Designing a minibinder against bacterial TsaE

The binder covers a surface of TsaE, a bacterial tRNA threonylcarbamoyladenosine biosynthesis protein, formed by helices and neighboring loops. Alanines and glycines make up much of this patch, along with a tryptophan, several acidic residues and an arginine.

Target sequence: MRTVETNSPEETWELAAELAGELETGTVMALHGDLGAGKTCFIQGFAAALGIDEPITSPTYTLIGEYEGRLPLHHIDLYRLSGPEEALGIGLEEYFDDHGITAIEWAERAEGILPDNLLHIEIRADEKTGTRTFRIYREGEDA

The starting binder is a helical protein of 63 residues: SPLSDAEMVGVLLRAAVRIVMKIVLPQDEETREQITDEEREAAKEIVRQLFALADVYRERAAQ

In silico complex, binder last:
Amino acid sequence: MRTVETNSPEETWELAAELAGELETGTVMALHGDLGAGKTCFIQGFAAALGIDEPITSPTYTLIGEYEGRLPLHHIDLYRLSGPEEALGIGLEEYFDDHGITAIEWAERAEGILPDNLLHIEIRADEKTGTRTFRIYREGEDA
Amino acid sequence: SPLSDAEMVGVLLRAAVRIVMKIVLPQDEETREQITDEEREAAKEIVRQLFALADVYRERAAQ
């Protein structure tokens, strides 16, 4: 498990760039954090590091945003799904193949169908300091 | 000690990301209004070249 603190949007972008350079195709990331914790800032930096030069917005209503950079980026938001049955019904597993990277918000809505090697990125914001704390770990590595 | 090929990829990616987030897709409206289309297109070209160079180092690191 890695724990990283960032104290500015620039530091969050640099963390995202580091991960984008390290991660393999087929990686599925689950982004966790309250509204305003820094998920959007992280994803925008991550996408930029893949060479994507268009704005990234959460695809809450369309479920899936697709972007093409050095690698495909699949940005998935499961907020509107009621649970794993609906996730299976939309064929969510088709986006776990090995030619791109997938970032999922609200991944708990697909509990039980996510890959064994899921990368968790938990983000907490300290309102007093503006510090963001990122906890980065693979499924089963840390509880 | 000298940077490895993998470390050079990291340097180039961080530079590219900063240019994208500050100039190509600036996060605040005041900056967005100050940057001309000519400046934005020049920044995009620099970013493309940074990624092309990073690809060279990435390929060498994989050998």

All structures and binding effects here are computed, and none has been checked by experiment. Each round edits the current lead, meaning the best design so far.

We begin with Val24Ile in the binder's first helix, where valine grazes target Asp53. According to the prediction, the variant binds worse than the starting design. It has no reliable pose, and so faint a contact hardly explains the loss. The start remains the lead.

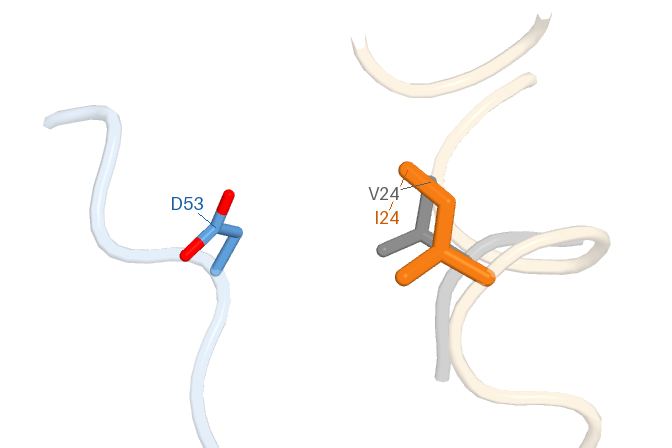
Val24Ile on the earlier pose near target Asp53, with the old side chain gray, the new one orange and the target blue. Dashes in these pictures mark polar contacts in a single prediction; the discussion ignores those that don't recur across predictions.

Round two makes Lys44Ser/Arg58Asn in the third helix. Lys44 brushes target Asp53, while Arg58 rests against target Arg70 despite their like charges. With these edits, the complex is expected to form less readily. Its geometry becomes uncertain, and this round alone cannot divide the blame. Both edits are dropped.

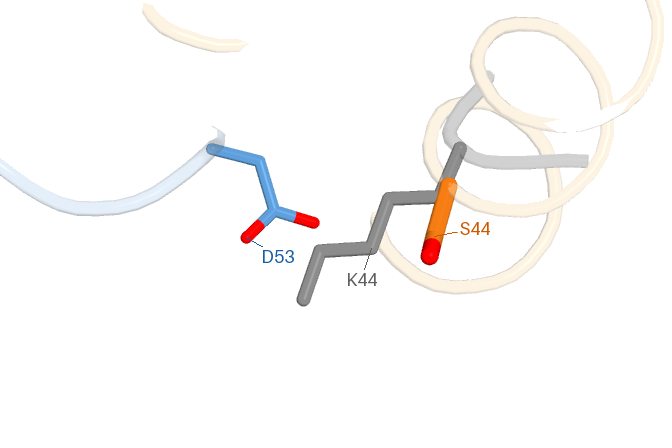
Lys44Ser on the earlier pose, beside target Asp53.

Round three tries Gln27Asn/Arg58Trp. Gln27, in the loop after the first helix, lies against target Trp13, and Arg58 against target Arg70. Applied to the current lead, the pair strongly disfavors predicted binding and is discarded. No dependable pose emerges. A shorter amide might miss Trp13, or an indole might crowd Arg70, but the effects are not separated.

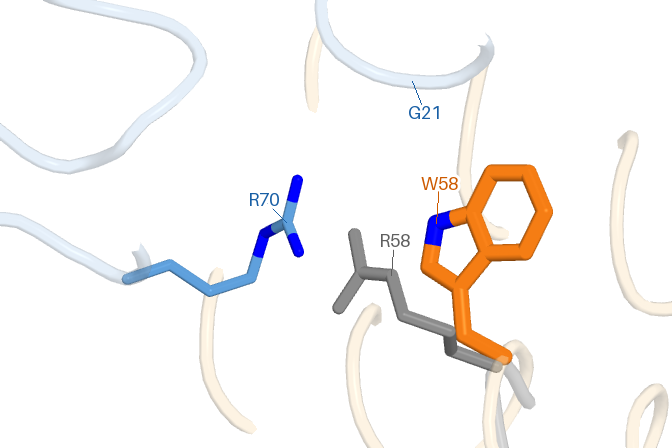
Arg58Trp on the earlier pose, with target Gly21 and Arg70.

Round four makes Val17Phe/Leu25Ala. Val17 in the first helix sits on target Ala48 and Ala49, and loop residue Leu25 covers target Asp53, Glu54 and Pro55. The computed result is a large reduction in affinity, so the lead stands. The binder's placement is unresolved. Phenylalanine may be too big for the space over the alanines, and alanine may leave the target loop uncovered; either could be responsible.

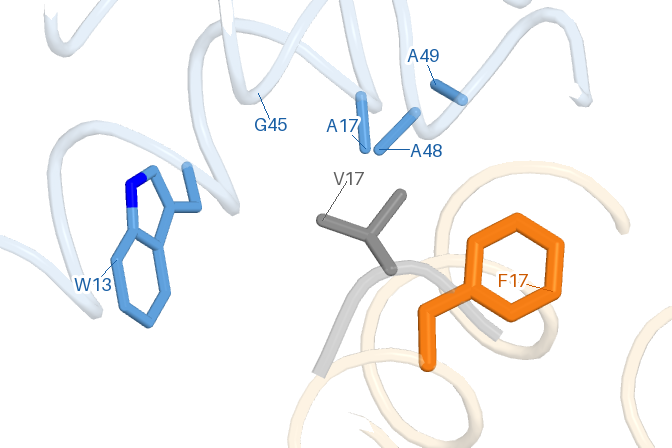
Val17Phe on the earlier pose, among target Trp13, Ala17, Gly45, Ala48 and Ala49.

Round five takes Arg58Asn alone, replacing the arginine next to target Arg70. With it in place, the modelled binder underperforms the current lead and lacks a clear pose. This edit therefore suffices for a loss without Lys44Ser. Arginine stays, its reach apparently worth more than relief from charge repulsion.

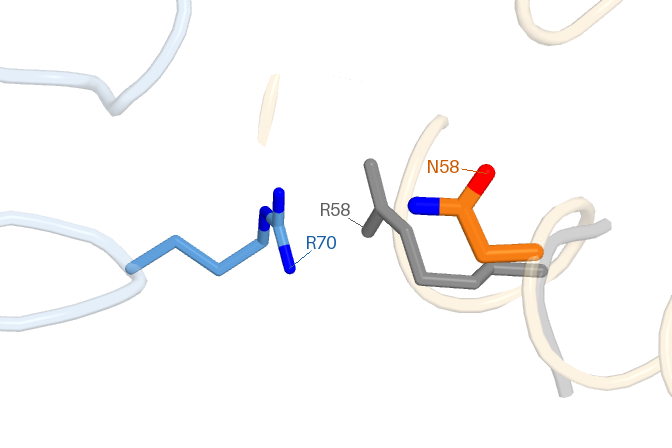
Arg58Asn on the earlier pose, next to target Arg70.

Round six makes Ala42Arg at a third-helix position with no lasting target contact. The variant is predicted to bind better and becomes the current lead. Arg42 makes no steady contact either, but binder Val17 now reaches target Ala17, and binder Arg18 leaves target Glu10. The benefit is presumably indirect, perhaps through overall charge or helix positioning; the contacts do not settle it.

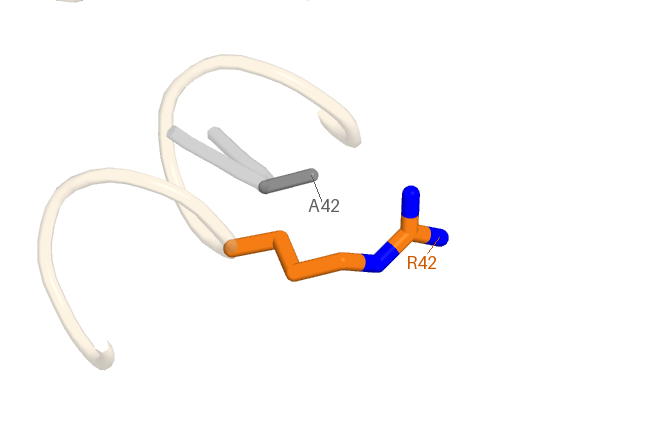
Ala42Arg, with no target residue near enough to draw.

Round seven tries Val20Gly/Gln27Glu. Val20 in the first helix touches target Ala48, and Gln27 touches target Trp13. The complex is expected to form far less readily, and neither edit is kept. There is no trustworthy pose. Glycine removes a nonpolar side chain and tends to loosen helices, while glutamate adds negative charge near an acidic surface, so both are plausible causes.

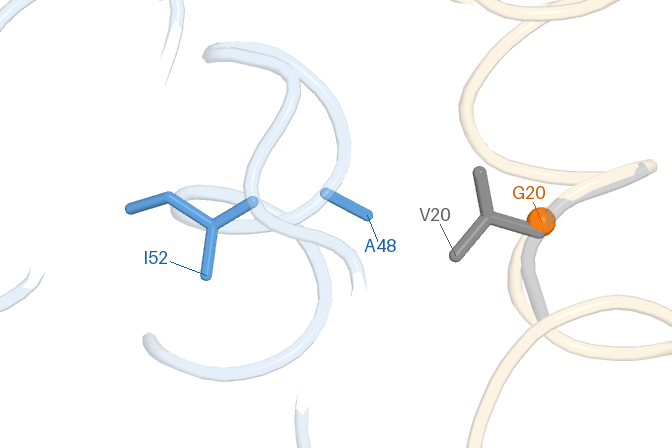
Val20Gly on the earlier pose, with target Ala48 and Ile52.

Round eight makes Asp55Ser in the third helix, where aspartate forms a salt bridge with target Arg70. The edit disfavors binding in the model. Serine holds no steady contact, and although binder Arg58 gains packing against Arg70, that apparently does not replace the charge pair. Asp55 stays.

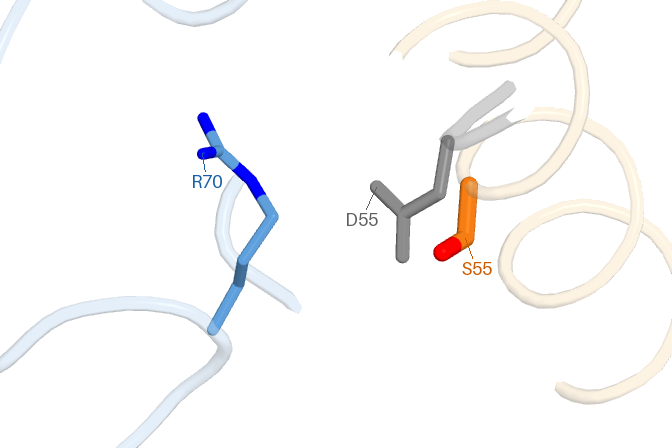
Asp55Ser beside target Arg70.

Round nine tries Arg14Tyr in the first helix, where arginine lies along target Glu14. This is computed to be a strongly affinity-reducing change and is set aside. The variant cannot be placed with confidence. A flexible, positive side chain probably suits the glutamate better than a stiff, neutral ring.

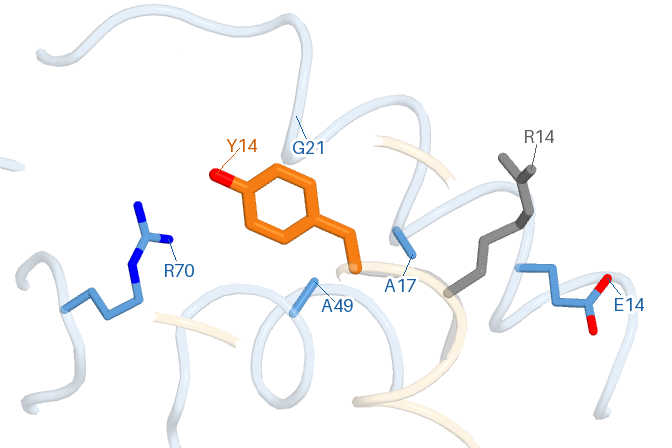
Arg14Tyr on the earlier pose, with target Glu14, Ala17, Gly21, Ala49 and Arg70.

Round ten makes Gln27Trp at the loop contact with target Trp13. The resulting binder is predicted to fall far behind the current lead, so glutamine remains. Yet the new tryptophan touches target Pro9, Thr40 and Cys41 as well as Trp13. These contacts do not explain the loss, though accommodating the ring might strain the loop. Touching more of the target need not improve a design.

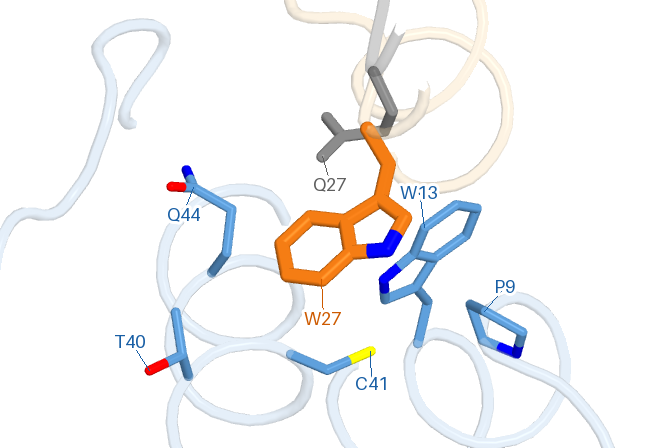
Gln27Trp among target Pro9, Trp13, Thr40, Cys41 and Gln44.

Round eleven combines Val20Leu/Val24Ile. Val20 rests on target Ala48, and Val24 just reaches target Asp53. According to the prediction, the variant binds better, and both edits enter the lead. Leu20 spans Ala48 and Asp53, Ile24 still only grazes Asp53, and binder Met21 gains contact with Ala48. Leucine's longer reach is a reasonable explanation, given the earlier loss with Val24Ile, but without a Val20Leu-only variant the credit belongs to the pair.

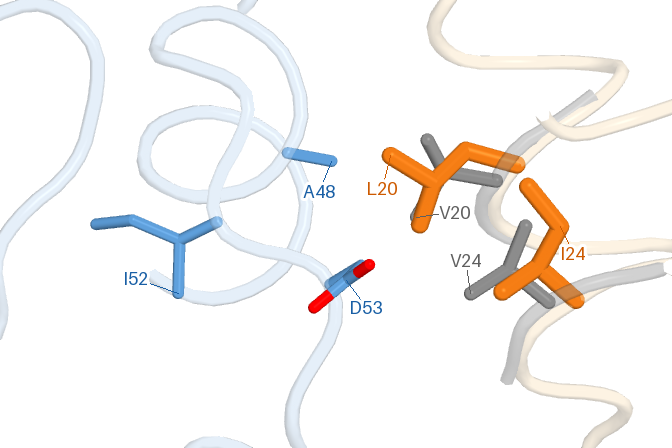
Val20Leu/Val24Ile with target Ala48, Ile52 and Asp53.

Round twelve makes Leu20Gln, replacing the leucine over target Ala48 and Asp53. The modelled complex forms far less readily, with no well-defined arrangement, and leucine is retained. Glutamine is similar in size but polar, which suggests that this position needs nonpolar surface as well as length.

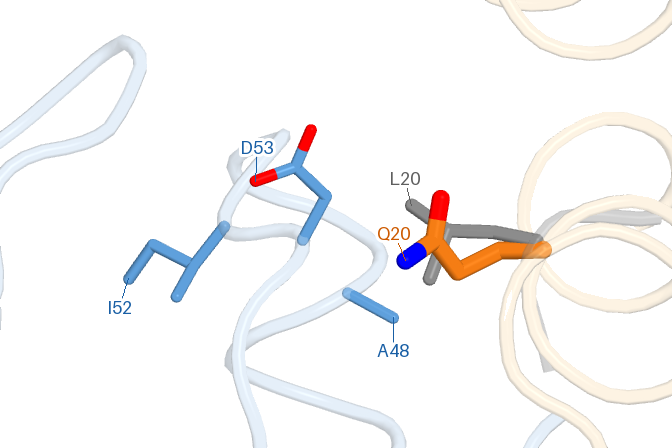
Leu20Gln on the earlier pose, with target Ala48, Ile52 and Asp53.

Round thirteen tries Leu13Tyr in the first helix, where leucine lightly touches target Ala17, Ala20, Gly21 and Ala49. Applied to the current lead, the edit disfavors predicted binding and is dropped. Tyrosine presses against target Gly21 and Arg70 and hydrogen bonds to the latter, while binder Lys44 gains a salt bridge to target Asp53. These gains leave the loss unexplained, though fitting a larger polar ring here may carry a cost.

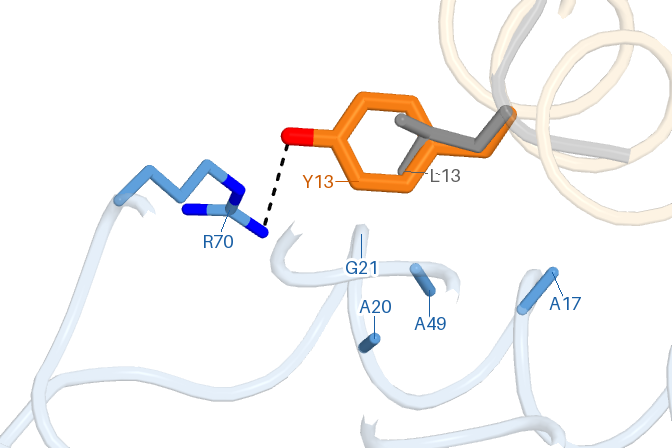
Leu13Tyr among target Ala17, Ala20, Gly21, Ala49 and Arg70.

Round fourteen makes Met21Pro/Pro26Tyr. Met21 in the first helix contacts target Trp13 and Ala48, whereas loop residue Pro26 has no regular target partner. Computed affinity drops sharply, no convincing pose is found, and the lead is unchanged. Proline could disrupt the helix and forfeit methionine's packing, but removing the loop's proline may also matter.

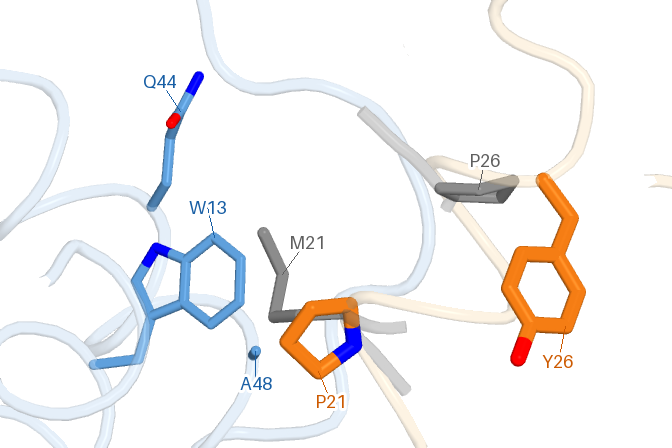
Met21Pro/Pro26Tyr on the earlier pose, with target Trp13, Gln44 and Ala48.

Round fifteen reverses a charge with Lys44Glu, where lysine only brushes target Asp53. With it in place, the binder matches the current lead in predicted binding, and lysine stays. Glutamate makes no persistent target contact, suggesting that this position contributes little in the present design.

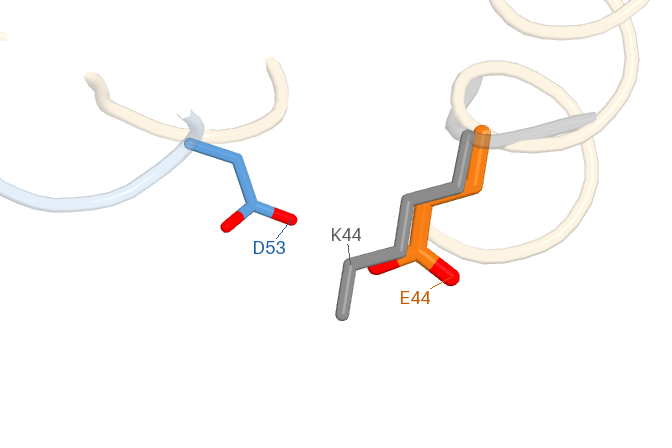
Lys44Glu near target Asp53.

Round sixteen makes Phe51Ile in the third helix, where the ring lies against target Ala49, Gly51 and Arg70. The variant is predicted to bind far better and takes the lead. Isoleucine keeps only the Arg70 contact, but other binder residues gain. Leu20 reaches target Gly51, Lys44 forms a salt bridge with target Asp53, and Arg58 hydrogen bonds to the backbone of target Gly21. The smaller side chain plausibly lets both helices settle more snugly on the target.

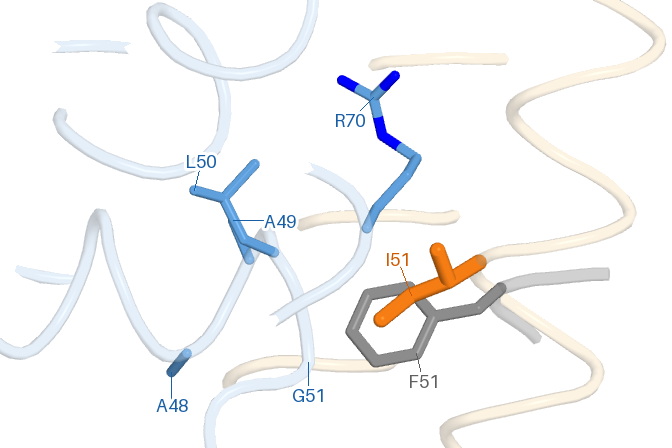
Phe51Ile with target Ala48, Ala49, Leu50, Gly51 and Arg70.

Round seventeen tries Arg58Leu, replacing the arginine that bonds to target Gly21 while sitting near the positive charge of target Arg70. The complex is expected to form far less readily, and the edit is rejected. No reliable pose remains. Leucine's side chain cannot donate that hydrogen bond. Together with the asparagine and tryptophan variants, this suggests that arginine's length and polar tip outweigh the nearby repulsion.

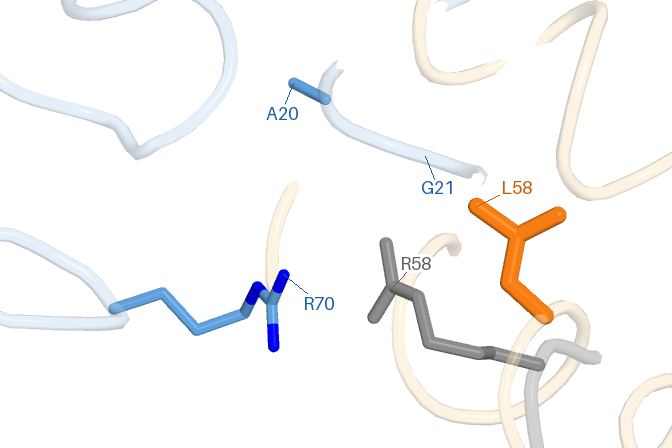
Arg58Leu on the earlier pose, with target Ala20, Gly21 and Arg70.

The best design overall carries Val20Leu/Val24Ile/Ala42Arg/Phe51Ile. Its interface is confidently modelled, and its predicted binding is far better than that of the start.

Final sequence: SPLSDAEMVGVLLRAAVRILMKIILPQDEETREQITDEERERAKEIVRQLIALADVYRERAAQ

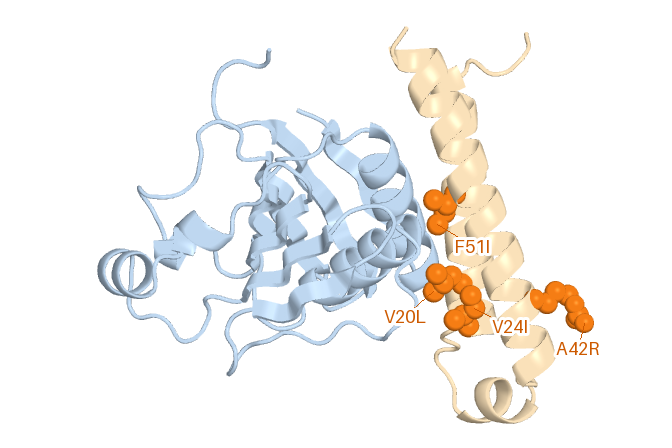
The whole final complex, with the target pale blue, the binder pale orange and the side chains changed from the start as orange spheres.

On this target, the predictions favor a nonpolar strip of moderately sized side chains along the binder's first helix and the loop beyond it. Binder Val17, Leu20 and Met21 gather around target Ala48, with Val17 and Met21 also meeting target Trp13. Binder Leu25 covers the target loop from Asp53 to Pro55, and Gln27 flanks Trp13. Several of these positions are edited only in pairs, so their individual needs are less certain. At binder position 51, isoleucine is strongly preferred to phenylalanine.

Around that strip, the predictions favor binder Arg14 by target Glu14, Asp55 paired with target Arg70, and Arg58 reaching the backbone of target Gly21. Binder Arg18 and Lys44 add salt bridges to target Glu14 and Asp53, respectively, although Arg18 is never edited and Lys44 tolerates charge reversal in an earlier lead. The models argue against the aromatic replacements tried at binder positions 13, 14 and 27, a polar side chain at 20, and giving up the charged residues at 55 and 58. Glycine or proline within the first helix is probably also best avoided.